# Mutations in a minibinder against a DUF523 domain-containing protein

The target is a bacterial DUF523 domain-containing protein.

Target sequence: MEKLLISTCLLGVETRYDGGHNLLPKLHLLKERYILISACPEVDGGLPTPRDPAERIGESVLTITNEDVTEQFNLGANIALDLCKKHKIKKALLKKNSPSCGHSQIYDGSFTGNLINRDGVTAELLKANGIKVYNEDEIDKLL

Starting binder sequence: MIRVNLYDPEDDTYVLILPEDGQPVITPRFYEGYGLVVRSMEEARRAARRAERHLRIRLQIQVVQ

Backbone model:
Amino acid sequence: MEKLLISTCLLGVETRYDGGHNLLPKLHLLKERYILISACPEVDGGLPTPRDPAERIGESVLTITNEDVTEQFNLGANIALDLCKKHKIKKALLKKNSPSCGHSQIYDGSFTGNLINRDGVTAELLKANGIKVYNEDEIDKLL
Amino acid sequence: MIRVNLYDPEDDTYVLILPEDGQPVITPRFYEGYGLVVRSMEEARRAARRAERHLRIRLQIQVVQ
């Protein structure tokens, strides 16, 4: 059975920066097709739940309170990549718009709700290593 | 009630058993509050064996509470 990397918050685990989760409505269908391997790069990289919101700026990630959390984001991204390599994962379902997991669109670092065409830290790393990244709006492509 | 973690020492990963459907998910770490809740160690061992067969891995049971 094929293995799929999935953002932990999409499993209903409370790993969002605000302490919430993003339980995925079609999760039961994914479990019929895939063995799920989860990652929350922000938490896995050492950030707490809850935490200040963060956005990606240049090669850095800064919180709304101007704390530099780039190192934690990079560590978490590499933990996710290592899981993909260990389990021979070719596909990842990652939370959209996240500064770590967002693929194709993330916030621009102004904390004003403005989306730009860019990948989050983890999504960028996985794509660079040949892993195909989907967000929750694209779940039907995985079924 | 007992809370347990299911730990894979070979890969240094954990298995989360989701309460909604009982399916195991491999995770890189333990998430506090999300351990498996069972009435006895025998129940924990049965859950671990089911996850081991499904995922084709070996698990150790760690008591949390």

All structures and binding changes are computational predictions, and none is confirmed by measurement.

## 1. Val25Ala

Val25Ala is a predicted regression from the starting design, which remains the current lead. Val25, on the binder's third strand, rests against target Leu11, Leu36 and Ile37. With alanine there, the model finds no reliable placement for the binder. The likely reason is that a single methyl group cannot cover this hydrophobic patch as the branched valine does.

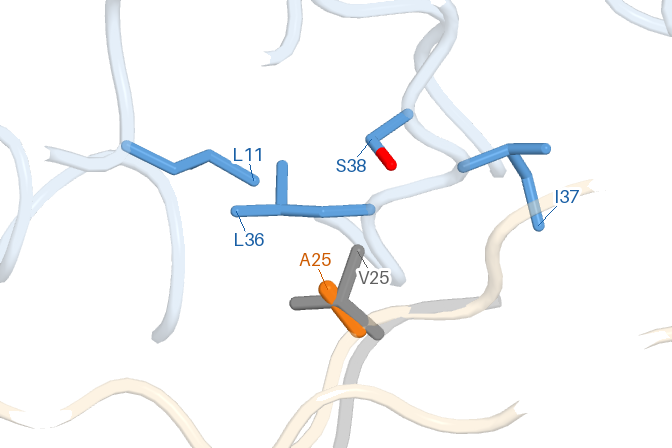
Val25Ala, with the old side chain in gray, the new one in orange, and target Leu11, Leu36, Ile37 and Ser38 in blue. The close-ups each come from a single predicted structure, whose polar contacts are dashed; the text goes by what most predictions agree on, which may be fewer bonds.

## 2. Asp11Phe/Glu20Trp

Asp11Phe/Glu20Trp is expected to leave binding about as it is, and the pair is not kept. Both positions lie in binder loops. Phe11 retains the aspartate's packing and backbone hydrogen bond with target Lys86 and also reaches target His87, as binder Ile26 now does. Position 20 goes from grazing target Leu23 to grazing target Leu11. The aromatic rings may be too peripheral to bury much useful surface.

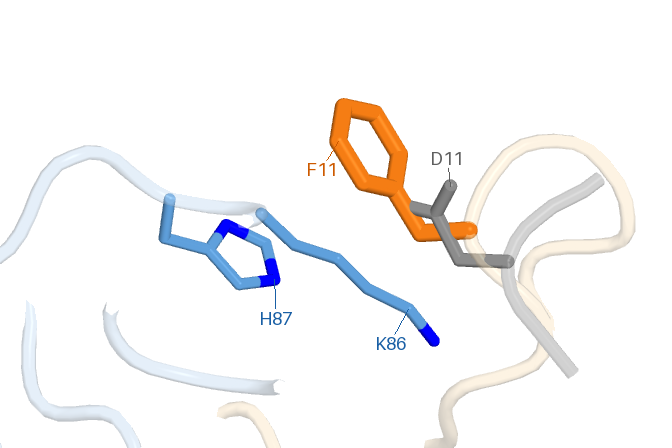
Asp11Phe beside target Lys86 and His87.

## 3. Leu18Gln/Ile26Ala

With Leu18Gln/Ile26Ala, modelled binding drops, so the current lead stands. Leu18, on the binder's second strand, contacts target Leu11 and Lys31. Ile26, on the third, lies against target Ile37 and forms backbone hydrogen bonds with target Leu36 and Ser38, pairing the two proteins strand to strand. The variant cannot be docked with confidence. Both mutations remove hydrophobic surface, a plausible cause, but their effects cannot be separated.

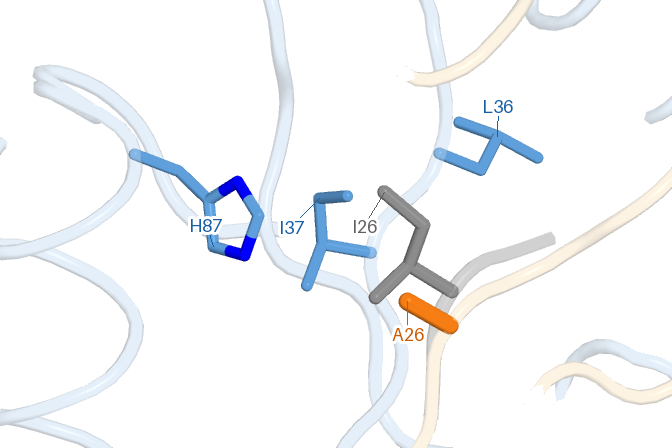
Ile26Ala with target Leu36, Ile37 and His87.

## 4. Tyr31His

Computationally, the binder carrying Tyr31His binds comparably to the current lead, and tyrosine stays. From a binder loop, Tyr31 touches target Thr8, Val13 and Thr15 and hydrogen-bonds to target Asp44. The smaller histidine contacts only target Val43. Meanwhile, binder Val25 and Ile26 gain contacts with target Ser38, and binder Arg29 trades its contact with Val43 for a hydrogen bond to the Asp44 backbone. These gains may offset the losses.

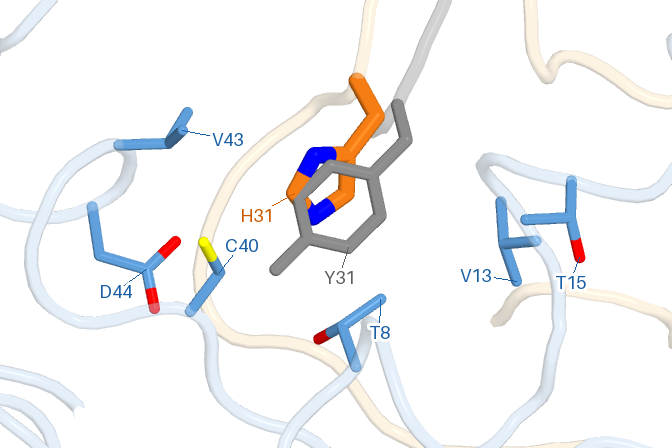
Tyr31His among target Thr8, Val13, Thr15, Val43 and Asp44.

## 5. Gln23Phe

Gln23Phe is predicted to be strongly affinity-enhancing, and this variant becomes the current lead. Gln23, on the binder's third strand, lies against target Lys31 and hydrogen-bonds to its backbone. Phenylalanine gives up that bond, keeps the packing and extends to target Leu36. The ring probably enlarges the hydrophobic contact around binder Val25, using the lysine's aliphatic stem as a packing surface.

Elsewhere, binder Asp11 gains a hydrogen bond to target His87, and Val25 reaches target Ser38. Binder Asp21, Arg29 and Tyr31 lose their packing against target Lys31, Val43 and Thr8, respectively.

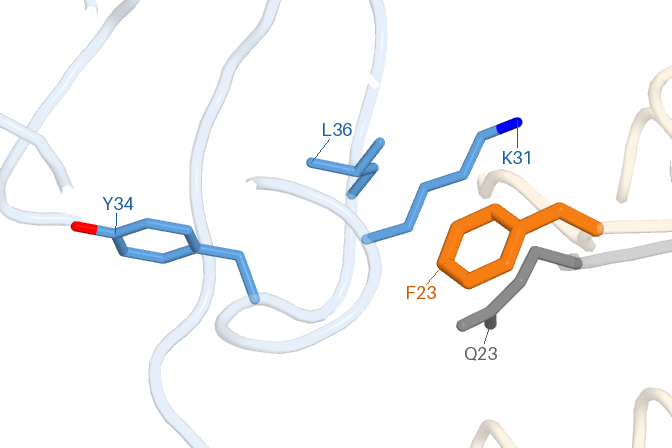
Gln23Phe with target Lys31, Tyr34 and Leu36.

## 6. Tyr31Lys

With Tyr31Lys in place, the binder roughly matches the current lead in the model, and the mutation is set aside. In the current lead, binder Tyr31 contacts target Val43 and hydrogen-bonds to target Asp44. Lysine bonds to target Thr49 instead, and binder Thr27 gains a hydrogen bond to target Ser38. The flexible side chain seems to find an alternative partner, with no net benefit.

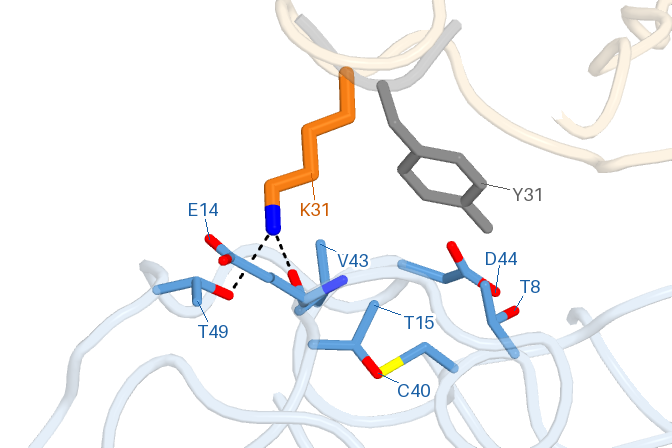
Tyr31Lys with target residues including Val43, Asp44 and Thr49.

## 7. Asp11Gln/Ile26Phe

Asp11Gln/Ile26Phe is a large predicted regression from the current lead and is discarded. Binder Gln11 keeps the backbone hydrogen bond to target Lys86, but loses the aspartate's salt bridge and packing there, along with its hydrogen bond to target His87. Binder Phe26 preserves the strand pairing and spreads from target Ile37 onto Ile35 and His87. The lost charge, the bulkier ring or both could outweigh this added contact.

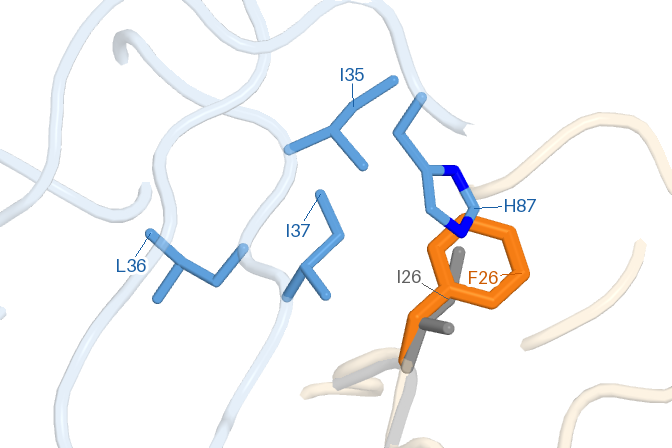
Ile26Phe with target Ile35, Leu36, Ile37 and His87.

## 8. Pro19Glu/Tyr31Arg

Pro19Glu/Tyr31Arg is expected to weaken binding greatly, leaving the current lead unchanged. Binder Pro19 has no consistent contact with the target, while Tyr31 engages target Val43 and Asp44. The variant yields no dependable bound structure. Losing proline might loosen the loop leading into the third strand, or arginine might fit poorly, but neither mutation can be singled out.

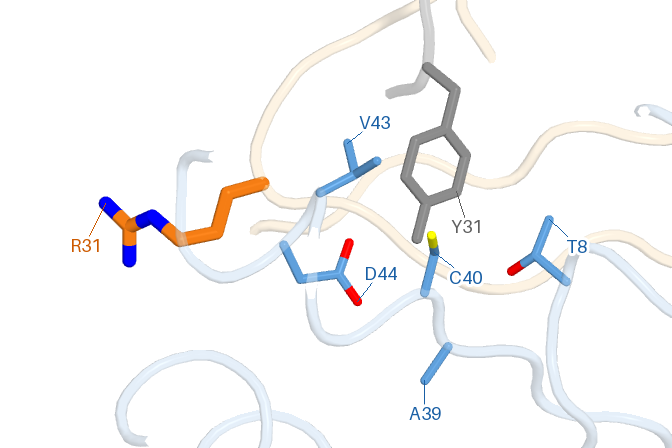
Tyr31Arg, laid onto the earlier design's pose, with target Thr8, Cys40, Val43 and Asp44.

## 9. Leu18Glu/Tyr31Phe

With Leu18Glu/Tyr31Phe, binding falls according to the model, and neither mutation is retained. Binder Glu18 still touches target Leu11 and adds packing and a salt bridge with target Lys31. Binder Phe31 stays against target Val43 but lacks the hydroxyl that bonds to target Asp44. The cost may come from placing a charge beside a hydrophobic residue, from the missing hydrogen bond, or from both.

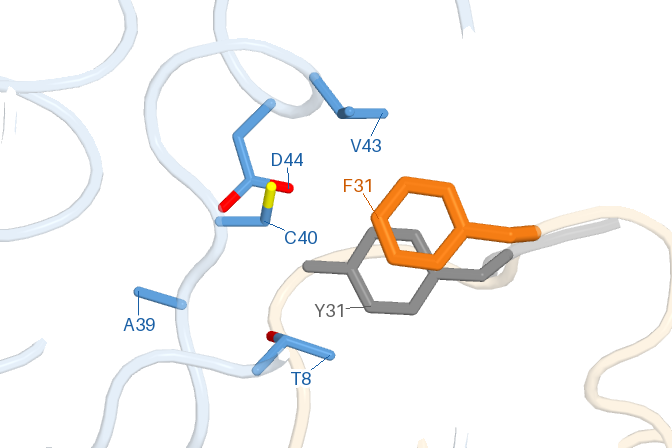
Tyr31Phe with target Thr8, Cys40, Val43 and Asp44.

## 10. Phe23Glu

In the calculations, the binder carrying Phe23Glu binds far less favorably than the current lead, so phenylalanine stays. Its ring spans target Lys31 and Leu36, whereas the glutamate variant has no well-defined binding mode. Although a carboxylate could in principle pair with the lysine, this site appears to favor nonpolar coverage.

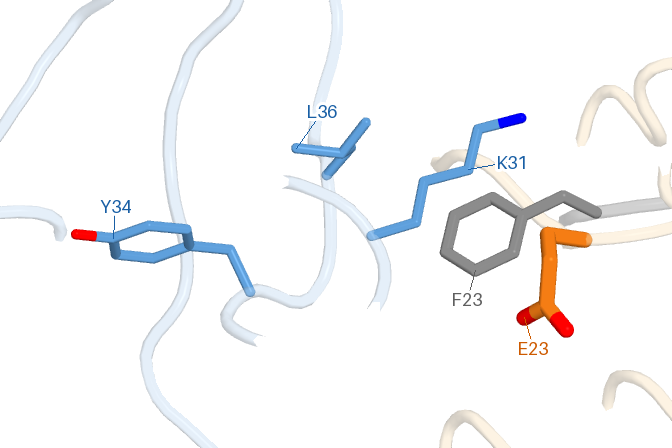
Phe23Glu with target Lys31, Tyr34 and Leu36.

## 11. Arg29Gln

Arg29Gln is computed to be affinity-enhancing and joins Gln23Phe in the current lead. Arg29, in the loop after the binder's third strand, rests against target Asp44 without forming a salt bridge. The shorter, neutral glutamine makes a hydrogen bond to that aspartate. A well-placed amide seems to be worth more here than an opposite charge that is merely nearby.

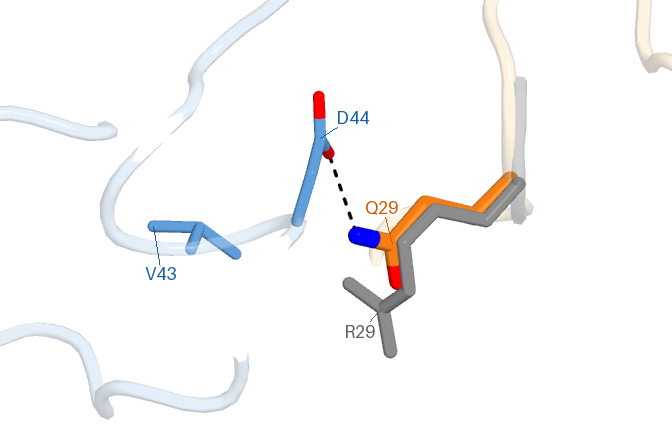
Arg29Gln beside target Val43 and Asp44.

## 12. Pro28Ala/Leu55Phe

With Pro28Ala/Leu55Phe in place, the binder is predicted to underperform the current lead by a wide margin, and the pair is dropped. The binder's loop residue Pro28 sits against Ile79 and Leu83 on a target helix, which alanine only brushes. On the binder's helix, Phe55 packs against target Ile35, which leucine scarcely reaches. The contacts suggest a cost from losing proline's packing, though the variant does not isolate either mutation.

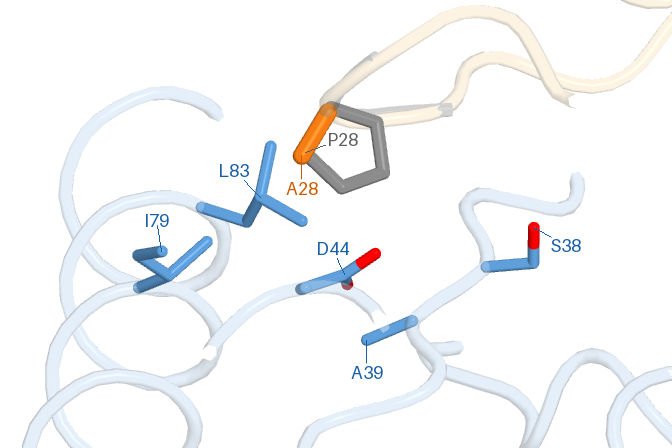
Pro28Ala with target Ser38, Asp44, Ile79 and Leu83.

## 13. Phe23Glu

Phe23Glu, now made alongside Gln29, is a large computed regression from the current lead and is not kept. This time the complex can be modelled: binder Glu23 touches target Lys31 without a salt bridge and loses target Leu36. A new hydrogen bond from binder Gln29 to the backbone of target Val43 does not compensate, supporting the inference that position 23 contributes through hydrophobic packing.

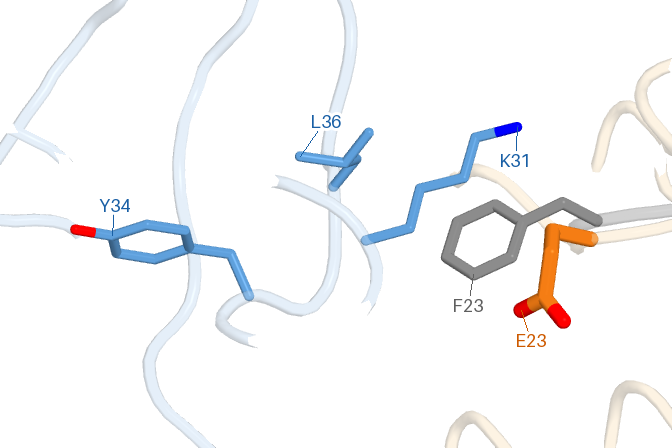
Phe23Glu beside target Lys31, Tyr34 and Leu36.

## 14. Leu55His

Leu55His is expected to leave binding essentially unchanged, and the current lead stands. Binder Leu55 only skims target Ile35, and histidine makes similarly faint contact with Ile35 and Leu36. Binder Asp21, Pro28 and His54 gain packing against target Lys31, Asp44 and Ile35, respectively, while binder Asp11 loses its hydrogen bond to target His87. The result is consistent with a position at the rim of the interface.

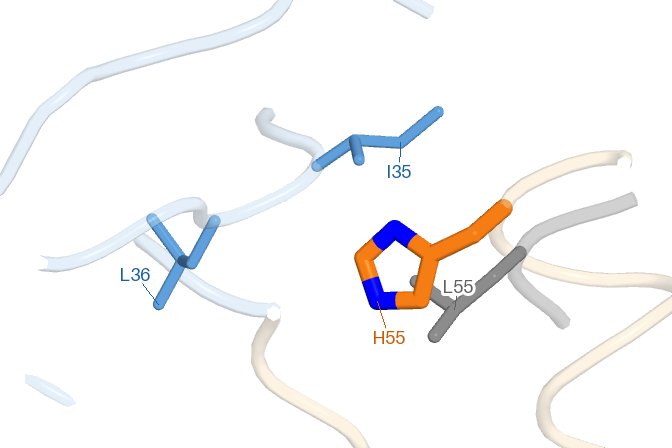
Leu55His with target Ile35 and Leu36.

## 15. Ile26Phe

With Ile26Phe alone, modelled binding drops sharply, so isoleucine is retained. The ring again preserves the strand pairing and adds target Ile35 and His87 to its contact with Ile37. Binder Asp11, although not mutated, loses its salt bridge to target Lys86 and its hydrogen bond to His87. Ile26Phe is thus enough for a large predicted loss without Asp11Gln, possibly because the ring crowds His87 and disturbs these polar contacts.

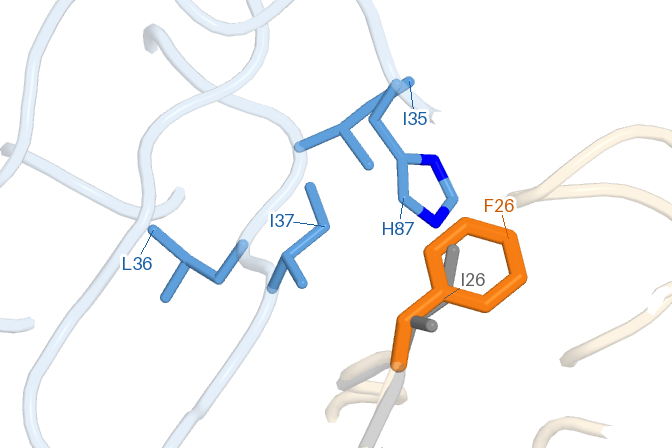
Ile26Phe beside target Ile35, Leu36, Ile37 and His87.

## 16. Phe30Pro/Leu55His

Computationally, the binder carrying Phe30Pro/Leu55His binds more favorably than the current lead and replaces it. Neither phenylalanine nor proline at binder position 30 makes lasting contact with the target, and His55 remains marginal. Nearby, binder Pro28 gains packing against target Asp44, and binder Gln29 and Tyr31 gain hydrogen bonds to the target's Val43 backbone and Thr8, respectively. Binder Asp11 loses its bond to target His87.

Because Leu55His alone is neutral, the gain probably comes from Phe30Pro, by itself or together with His55. Proline restricts the backbone and may hold the loop in a shape that presents its neighbors to the target.

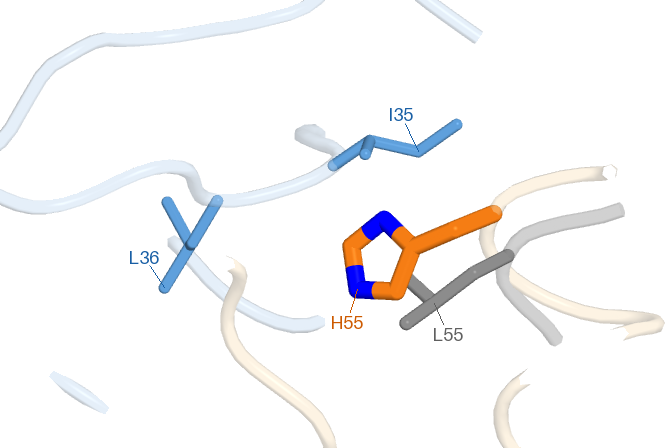
Leu55His beside target Ile35 and Leu36.

## Final design and target preferences

The best design carries Gln23Phe/Arg29Gln/Phe30Pro/Leu55His. It is predicted to bind far better than the starting design, and its interface is modelled with confidence.

Final binder sequence: MIRVNLYDPEDDTYVLILPEDGFPVITPQPYEGYGLVVRSMEEARRAARRAERHHRIRLQIQVVQ

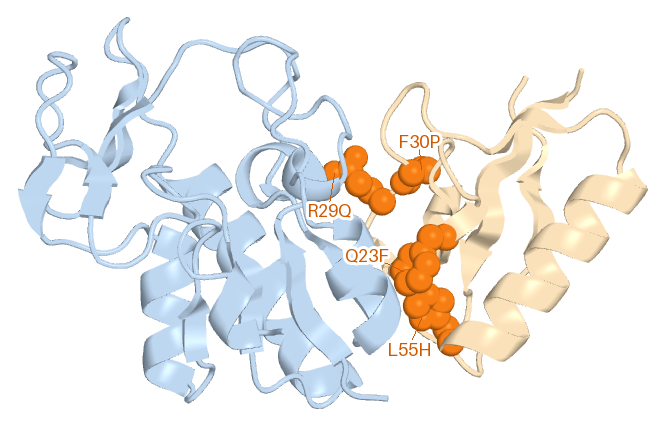
The final complex, with the target in pale blue, the binder in pale orange and the side chains that differ from the start as orange spheres.

The predictions favor a binder strand that pairs with the backbone of target Leu36 and Ser38 and carries well-fitted hydrophobic side chains. Binder Phe23 covers target Lys31 and Leu36, where glutamine and glutamate do much worse. Binder Val25 covers target Leu11, Leu36 and Ile37, where alanine appears too small. Binder Ile26 suits target Ile37, while phenylalanine does much worse despite touching more of the target.

In the following binder loop, the predictions favor glutamine over arginine at position 29, bonding to target Val43 and Asp44, and proline at 30, probably for its shape. Position 31 tolerates histidine or lysine, though neither improves on tyrosine.

The case for binder Leu18 against target Leu11, binder Pro28 against target Ile79 and Leu83, and binder Pro19 rests on paired mutations, but every variant replacing them fares worse. The modelled series argues for keeping these residues and against trimming the hydrophobic contacts, placing an acid at position 23 or adding aromatic bulk at position 26.